# Side-chain swaps in a minibinder against a UspA-family protein

The target was a nucleotide-binding universal stress protein of the UspA family. Its site centered on a β-strand near the C-terminus, flanked by helices and loops, including the N-terminal segment.

Target sequence: MTGLFERIVLPVVTEEDAETTCDAALDRVADADGRVVAVHVVEKGGGIPDKASVEQREERADEIFSVVTDRCDAAGVPVETKLTYGTDIADAIFDVAEDVDATAIVFSPRHGSRWIQLLTGDVAHSLVTKSDRPIVVLPDTEAN

Starting 78-residue minibinder: SEEDELGIFYAFLQKNEELVEKYDEFFDEKVDEYEKEIEEYGIYYRFKGTLKEFEEIYEELLEEFGMENFSIVFIMEN

Predicted complex (target, then binder):
Amino acid sequence: MTGLFERIVLPVVTEEDAETTCDAALDRVADADGRVVAVHVVEKGGGIPDKASVEQREERADEIFSVVTDRCDAAGVPVETKLTYGTDIADAIFDVAEDVDATAIVFSPRHGSRWIQLLTGDVAHSLVTKSDRPIVVLPDTEAN
Amino acid sequence: SEEDELGIFYAFLQKNEELVEKYDEFFDEKVDEYEKEIEEYGIYYRFKGTLKEFEEIYEELLEEFGMENFSIVFIMEN
Repeated sequence: MTGLFERIVLPVVTEEDAETTCDAALDRVADADGRVVAVHVVEKGGGIPDKASVEQREERADEIFSVVTDRCDAAGVPVETKLTYGTDIADAIFDVAEDVDATAIVFSPRHGSRWIQLLTGDVAHSLVTKSDRPIVVLPDTEAN
Repeated sequence: SEEDELGIFYAFLQKNEELVEKYDEFFDEKVDEYEKEIEEYGIYYRFKGTLKEFEEIYEELLEEFGMENFSIVFIMEN
């Protein structure tokens, strides 16, 4: 049986959520002899004008990805990073998951379950109702 | 360890008149206790279990119904 943590997609938005998700997930990935694909989606064509240059967006993505790659390297976990663009964040995540044949899409809340609160939003609803593969929401270790 | 970690499953199964009775039969057979909520486009089945049970149930759902008929979320508890 293929394990859920053998090839995971980690959606990351900021350095902080990348830290939280890696801290929650990487021991599980290492135990599965698995690997990580970190995904950062740059929203375009939405209600918010794009004010950053392509270079600035790539530099910001590199900063976020460095958090993931540093932690994966320390854990001995192979890692890829994917910067992608889209008008629908969930669809962009699904496209990456399909391209890499992910066994799961994995994320964890930060600062009081912020990712869980997004489960009531359009992105989280789309992930729950449209995913063709498992979604794993990891515990918020600071939820006290 | 990770295979004993507990959580809550949400399995959303798409409304399909040919499959609806099979959905209930599946969960009646595989899960001791579940809650069921009927929505406009499908049925949520909510139940507690371990990560190992999540992996097993996902594989069985996939084999029985195919990936176009369900999605599944596991929210791990701490």

All structures and binding effects were computed and would need experiments to confirm them.

In the starting model, the binder's fourth strand paired with target Ile135 and Val137, while its second helix lay against the target's N-terminus and Pro134. Each mutant was compared with the parent sequence, the best design up to that point. Below, target residues are labeled as such; all others are the binder's.

## 1. Phe12→Gln/Glu55→His

Phe12 had rested on target Thr129, and helical Glu55 on target Leu4. Predicted binding was essentially unchanged, so the parent sequence stayed. Gln12 only grazed the threonine, while His55 met target Gly3 and Leu4, possibly offsetting the loss.

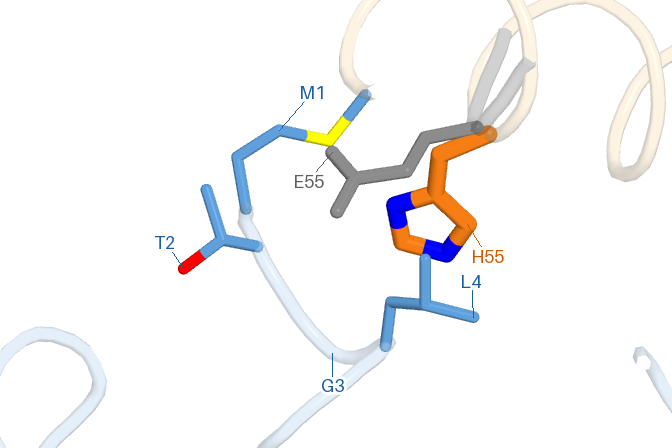
Glu55→His beside target Met1 through Leu4, with the old side chain gray, the new one orange and target residues blue. Here and below, any dashes link polar atoms that lie close in one sampled model; a bond that most other predictions lack is treated as absent in the text.

## 2. Ile8→Tyr/Met67→Lys

Ile8, in the first strand, had no steady target contact, and loop residue Met67 touched target Asp132. The mutant was predicted to bind more tightly and became the parent sequence. Tyr8 also lacked a steady partner, Lys67 lay near the like-charged target Arg133, and Glu39 gained a hydrogen bond to target His125. Lysine might suit the nearby aspartate, but these contacts did not clearly explain the gain.

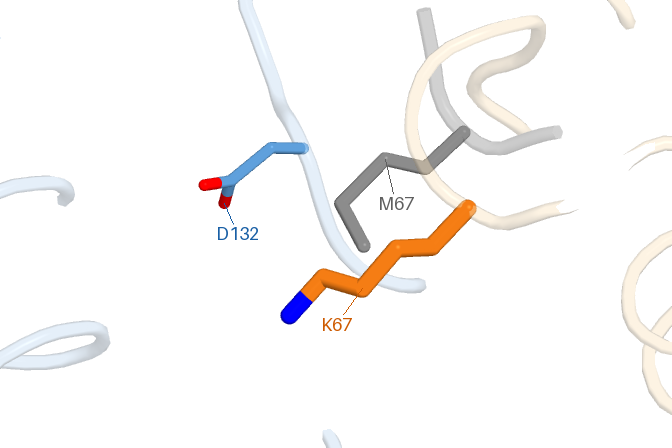
Met67→Lys with target Asp132.

## 3. Phe74→Val/Met76→Leu

Both positions lay in the pairing strand: Phe74 made backbone hydrogen bonds to target Ile135 and Val137, and Met76 bonded to target Val137 while touching target Leu138 and Pro139. The swaps were predicted to strengthen binding, and this mutant became the parent sequence.

The backbone bonds persisted as the binder shifted. Val74 packed against target Leu4 and Val136, and Leu76 against target Arg28. Tyr8, Ala11 and Tyr41 reached target Phe5, Trp115 and Leu119, respectively, while Glu5 lost its salt bridge to target Arg28. Compact, strand-favoring valine may have allowed a better hydrophobic fit, although neither swap was tested alone.

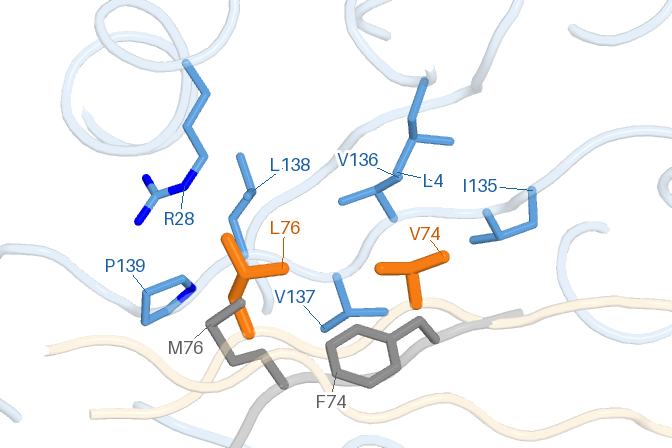
Phe74→Val/Met76→Leu with target Leu4, Arg28 and Ile135 through Pro139.

## 4. Val74→Phe/Leu76→Lys

Val74 had contacted target Leu4 and Val136, and Leu76 target Arg28. The result was a large predicted loss. Phe74 kept only its backbone bonds, Lys76 met target Leu138, and the displaced binder lost the contacts of Tyr8, Ala11 and Tyr41 just described. Bulk at 74 or positive charge near the arginine could have been responsible.

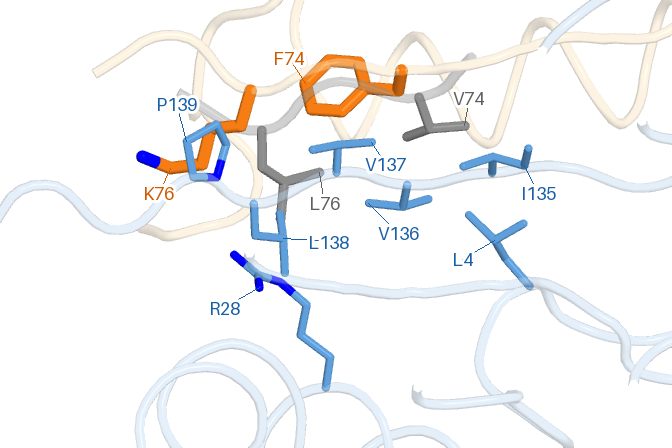
Val74→Phe/Leu76→Lys with target Leu4, Arg28 and Ile135 through Pro139.

## 5. Val74→Phe/Ile75→Lys

Val74 had faced target Leu4 and Val136, while neighboring Ile75 touched target Trp115. This mutant was predicted to bind far more weakly. Phe74 retained valine's partners, and Lys75 met target Trp115 and Val137, but the binder moved. Placing a charge among these nonpolar groups was probably costly.

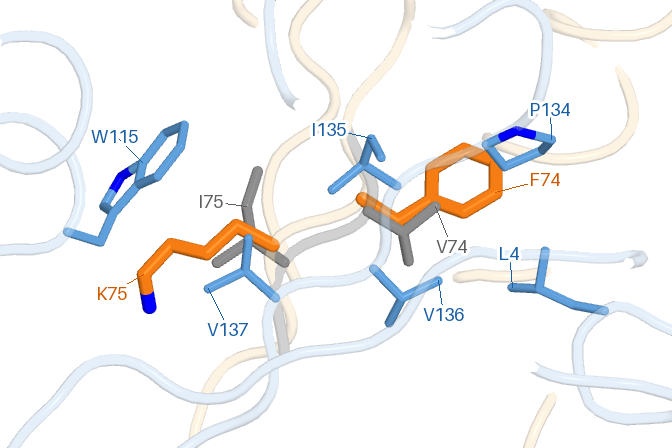
Val74→Phe/Ile75→Lys with target Leu4, Trp115 and Pro134 through Val137.

## 6. Ser71→Asn/Val74→Phe

Ser71 had hydrogen-bonded to the backbone of target Val128, Thr129 and Ser131, and Val74 had packed on target Leu4 and Val136. The pair was predicted to weaken binding sharply. Asn71 merely touched target Val128, and Phe74 lost target Leu4 as the pose changed. Serine's small hydroxyl may fit that stretch of backbone better than a longer amide.

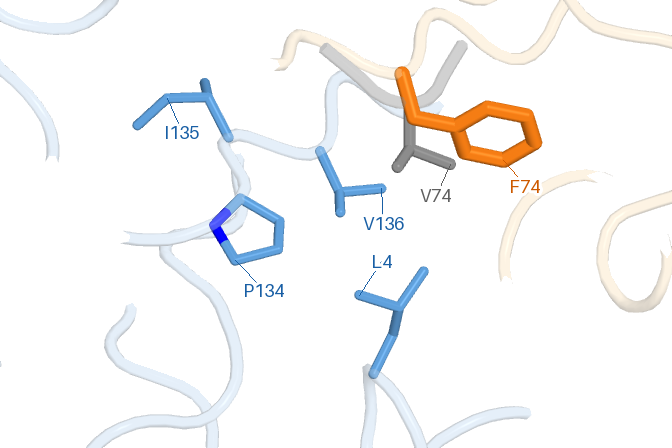
Val74→Phe with target Leu4 and Pro134 through Val136.

## 7. Tyr58→His/Leu76→Tyr

Tyr58, in the second helix, had covered target Pro134, and Leu76 had met target Arg28. The mutant was inferior by the score. His58 stayed on the proline, Tyr76 contacted target Val136 and Leu138 instead of the arginine, and Tyr8 left target Phe5. A smaller ring at 58 or a bulkier one at 76 may have fitted less well.

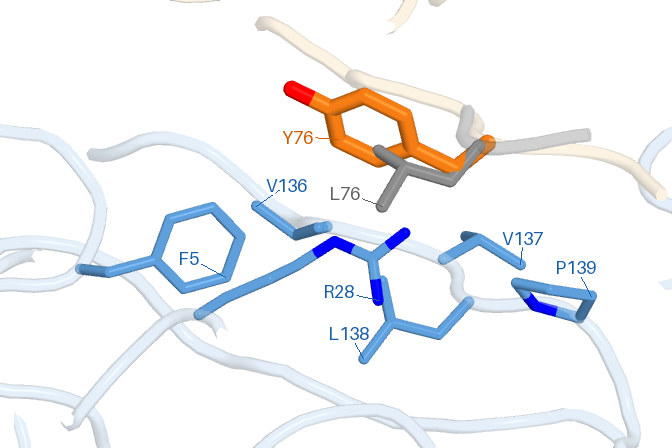
Leu76→Tyr with target Phe5, Arg28 and Val136 through Pro139.

## 8. Leu6→Tyr/Val74→Leu

Loop residue Leu6 had lain against target Arg28 and Pro139, and Val74 against target Leu4 and Val136. Weaker binding was predicted. In a shifted pose, Tyr6 found no steady partner and Leu74 lost target Leu4, suggesting that hydrophobicity did not suffice without the right shape.

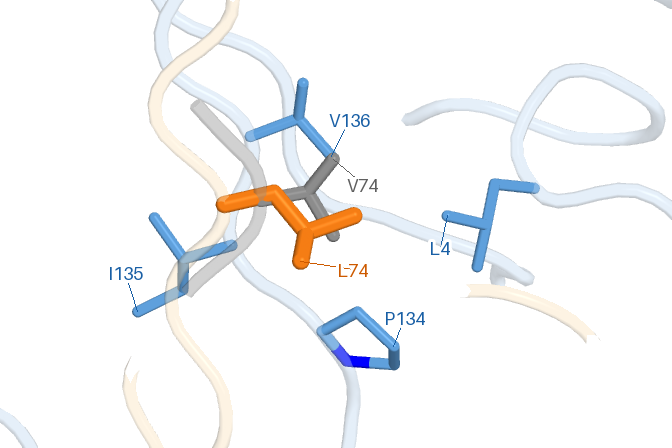
Val74→Leu with target Leu4 and Pro134 through Val136.

## 9. Tyr8→Glu/Ala11→Ile

In the first strand, Tyr8 had touched target Phe5, and Ala11 target Trp115. A large predicted loss followed. Neither replacement made a steady contact, and the binder moved, bringing Tyr10 and Phe12 onto the tryptophan. Glutamate is a poor partner for a phenyl ring, and isoleucine may have been too large for alanine's place.

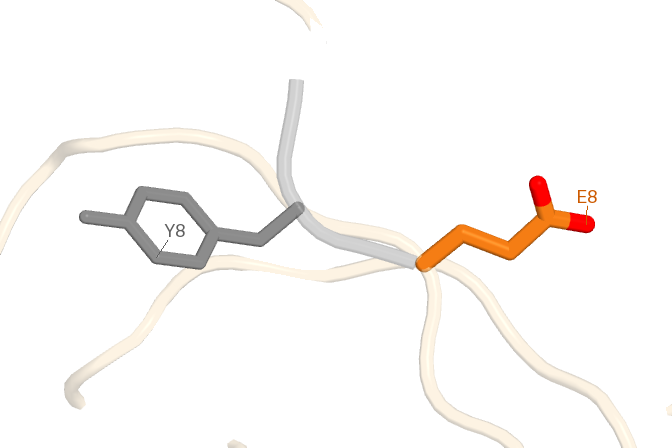
Tyr8→Glu, with the old binder laid onto the new pose and no target residue close enough to draw.

## 10. Val73→Ile/Leu76→Asp

Val73 had packed on target Trp115 and Val128, and Leu76 on target Arg28. The mutant was predicted to bind much more weakly. Ile73 kept both partners, and Asp76 formed a salt bridge with the arginine and touched target Pro139. The ion pair may not have repaid the cost of stripping water from aspartate, though crowding at 73 could also have contributed.

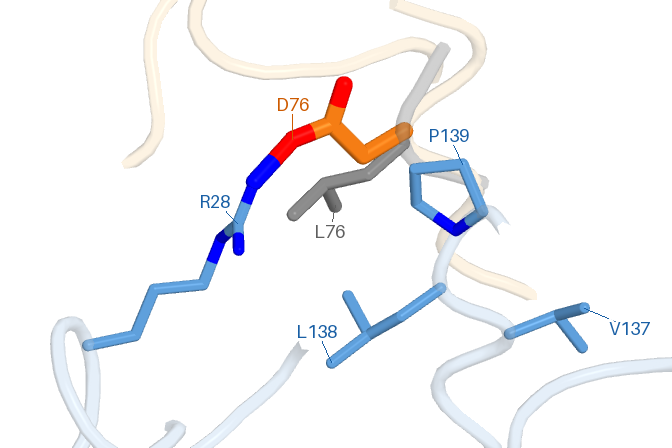
Leu76→Asp with target Arg28 and Val137 through Pro139.

## 11. Tyr44→Phe/Leu51→Glu

Tyr44, in the third strand, had met target Trp115, while helical Leu51 rested on target Leu4 and Phe5. By the score, this mutant was far inferior. Phe44 added target Leu119 and Val128, but Glu51 hardly reached leucine's former partners. Putting a carboxylate at that hydrophobic patch was the likelier cause.

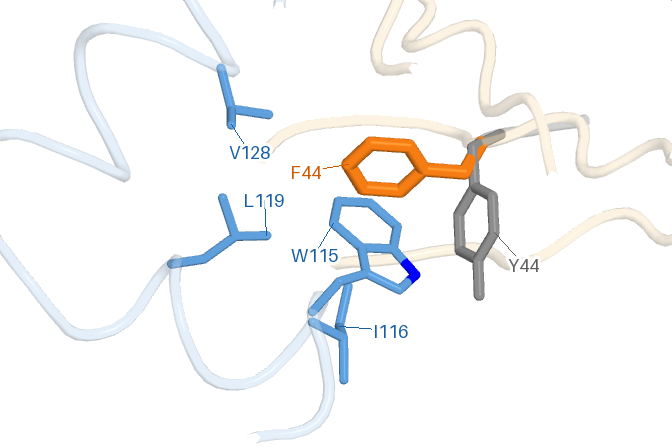
Tyr44→Phe with target Trp115, Ile116, Leu119 and Val128.

## 12. Lys15→Leu/Tyr58→Arg

Loop residue Lys15 had hydrogen-bonded to the backbone of target Thr129 and Ser131, and Tyr58 had covered target Pro134. These swaps were predicted to weaken binding greatly. Leu15, whose side chain cannot form hydrogen bonds, lost contact, and the binder shifted. Arg58 still touched the proline but probably packed less well than an aromatic ring.

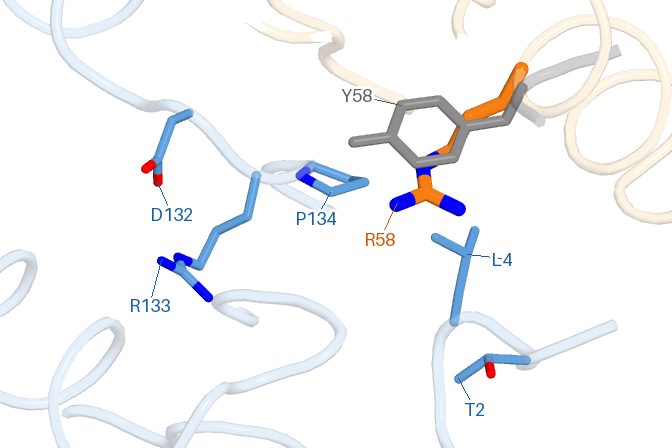
Tyr58→Arg with target Thr2, Leu4 and Asp132 through Pro134.

## 13. Lys67→Leu/Val74→Ile

In the parent sequence, Lys67 formed a salt bridge with target Asp132, and Val74 met target Leu4 and Val136. The outcome was a predicted loss. Leu67 only brushed the aspartate, and Ile74 lost target Leu4 in an altered pose. The missing ion pair, the extra bulk at 74, or both could account for it.

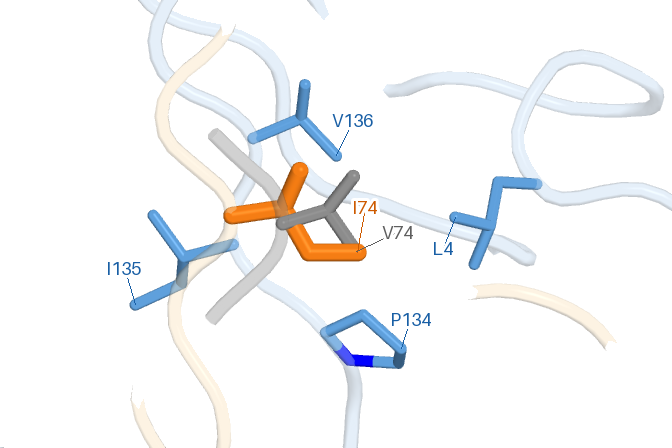
Val74→Ile with target Leu4 and Pro134 through Val136.

## 14. Leu13→Ile/Tyr58→Gln

Leu13, in the first strand, had only skimmed target Trp115 and Val128, whereas Tyr58 packed on target Pro134. Much weaker binding was predicted. Ile13 made no steady contact, Gln58 remained at the proline, and the binder moved. As with histidine and arginine, touching the proline apparently did not replace tyrosine's broad ring, though each came with another swap.

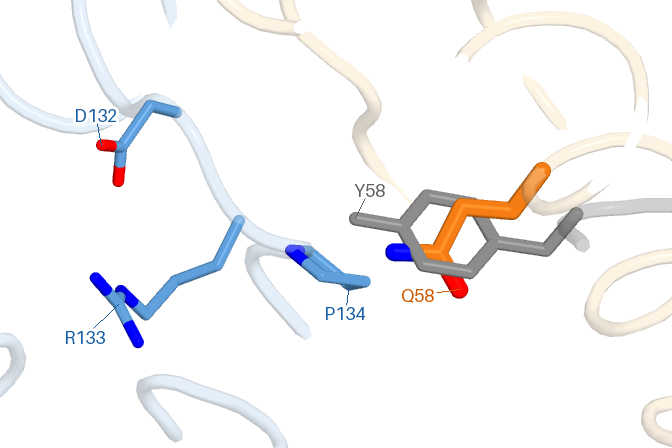
Tyr58→Gln with target Asp132, Arg133 and Pro134.

## 15. Glu59→Tyr/Leu76→Tyr

Helical Glu59 had touched target Met1, and Leu76 target Arg28. The mutant proved far inferior by the score. Tyr59 met target Thr2 and Tyr76 target Pro139, while Tyr8 and Ala11 lost their partners. The larger rings may have pushed the binder out of position.

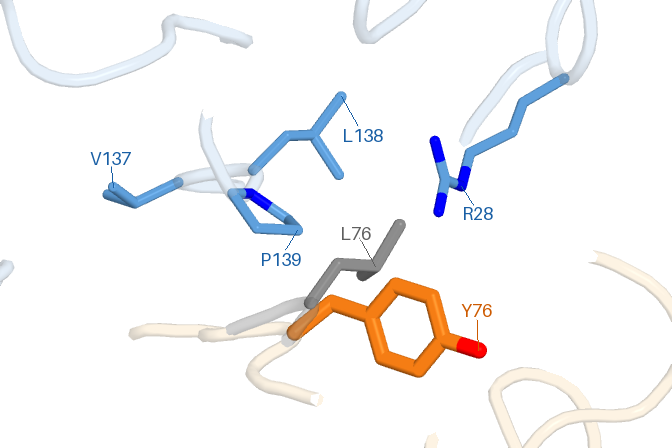
Leu76→Tyr with target Arg28 and Val137 through Pro139.

## 16. Ala11→Arg/Leu76→Tyr

Ala11 had sat against target Trp115, and Leu76 against target Arg28. The pair gave a large predicted loss. The complex could not be modeled reliably, so the new contacts were unknown. Arginine, like isoleucine, may have been too large for position 11.

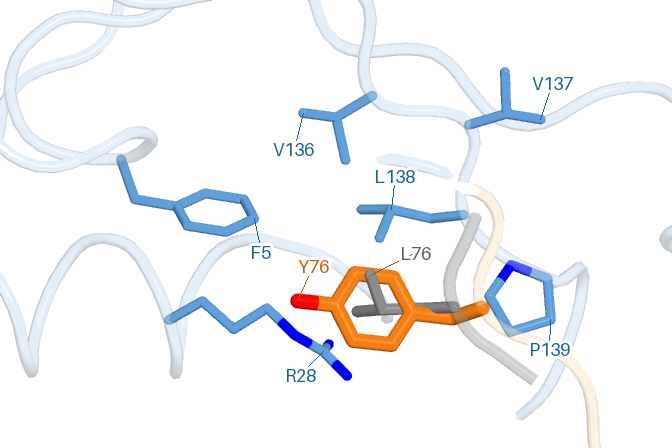
Leu76→Tyr with target Phe5, Arg28 and Val136 through Pro139.

## 17. Leu6→Tyr/Glu59→Ile

Leu6 had contacted target Arg28 and Pro139, and Glu59 target Met1. This mutant was predicted to bind more weakly. Tyr6 again lacked a steady partner, Ile59 scarcely reached the methionine, and the pose shifted. The repeated detachment suggested that leucine suited position 6 better than tyrosine.

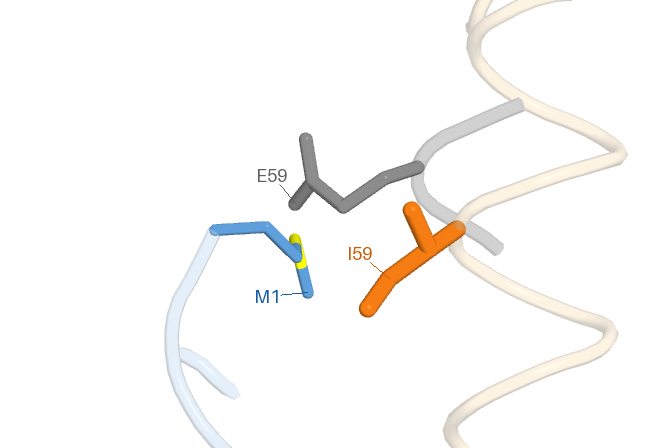
Glu59→Ile with target Met1.

## 18. Leu51→Trp/Val73→Leu

Leu51 had packed on target Leu4 and Phe5, and Val73 on target Trp115 and Val128. The swaps were predicted to weaken binding severely. Trp51 kept both partners, while Leu73 exchanged the target's tryptophan for its Ile135 and Val137. The binder shifted, perhaps because the larger side chains overfilled the interface.

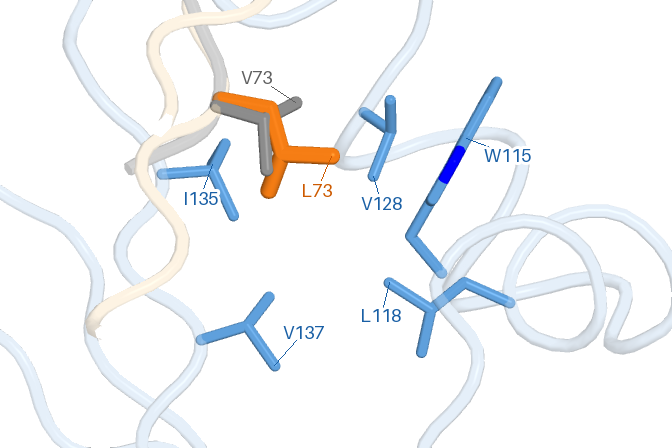
Val73→Leu with target Trp115, Leu118, Val128, Ile135 and Val137.

## What the predictions favor

The best design was mutant 3, carrying Ile8→Tyr/Met67→Lys/Phe74→Val/Met76→Leu. It was predicted to bind far more tightly than the starting design, with a confidently modeled interface.

Best sequence: SEEDELGYFYAFLQKNEELVEKYDEFFDEKVDEYEKEIEEYGIYYRFKGTLKEFEEIYEELLEEFGKENFSIVVILEN

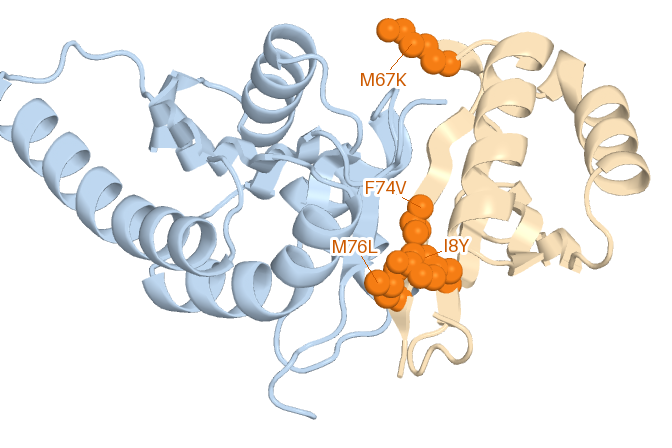
The whole final complex, with the target pale blue, the binder pale orange and side chains differing from the start as orange spheres.

Because swaps came in pairs, preferences at single positions remained inferences. The predictions favored a binder strand paired with target Ile135 and Val137 and carrying modest aliphatic side chains: Val73 and Ile75 toward target Trp115, Val74 toward target Leu4 and Val136, and Leu76 toward target Arg28.

Around this strand, they favored Ala11 at target Trp115, Tyr8 and Leu51 at target Phe5, Tyr58 over target Pro134, and Leu6 by target Pro139. The preferred polar contacts were Ser71 and Lys15 bonding to the backbone around target Thr129, and Lys67 pairing with target Asp132.

The predictions argued against larger side chains at 11, 73 and 74, tyrosine at 6 or 76, and charge at 8, 51, 75 or 76, even where it formed a salt bridge.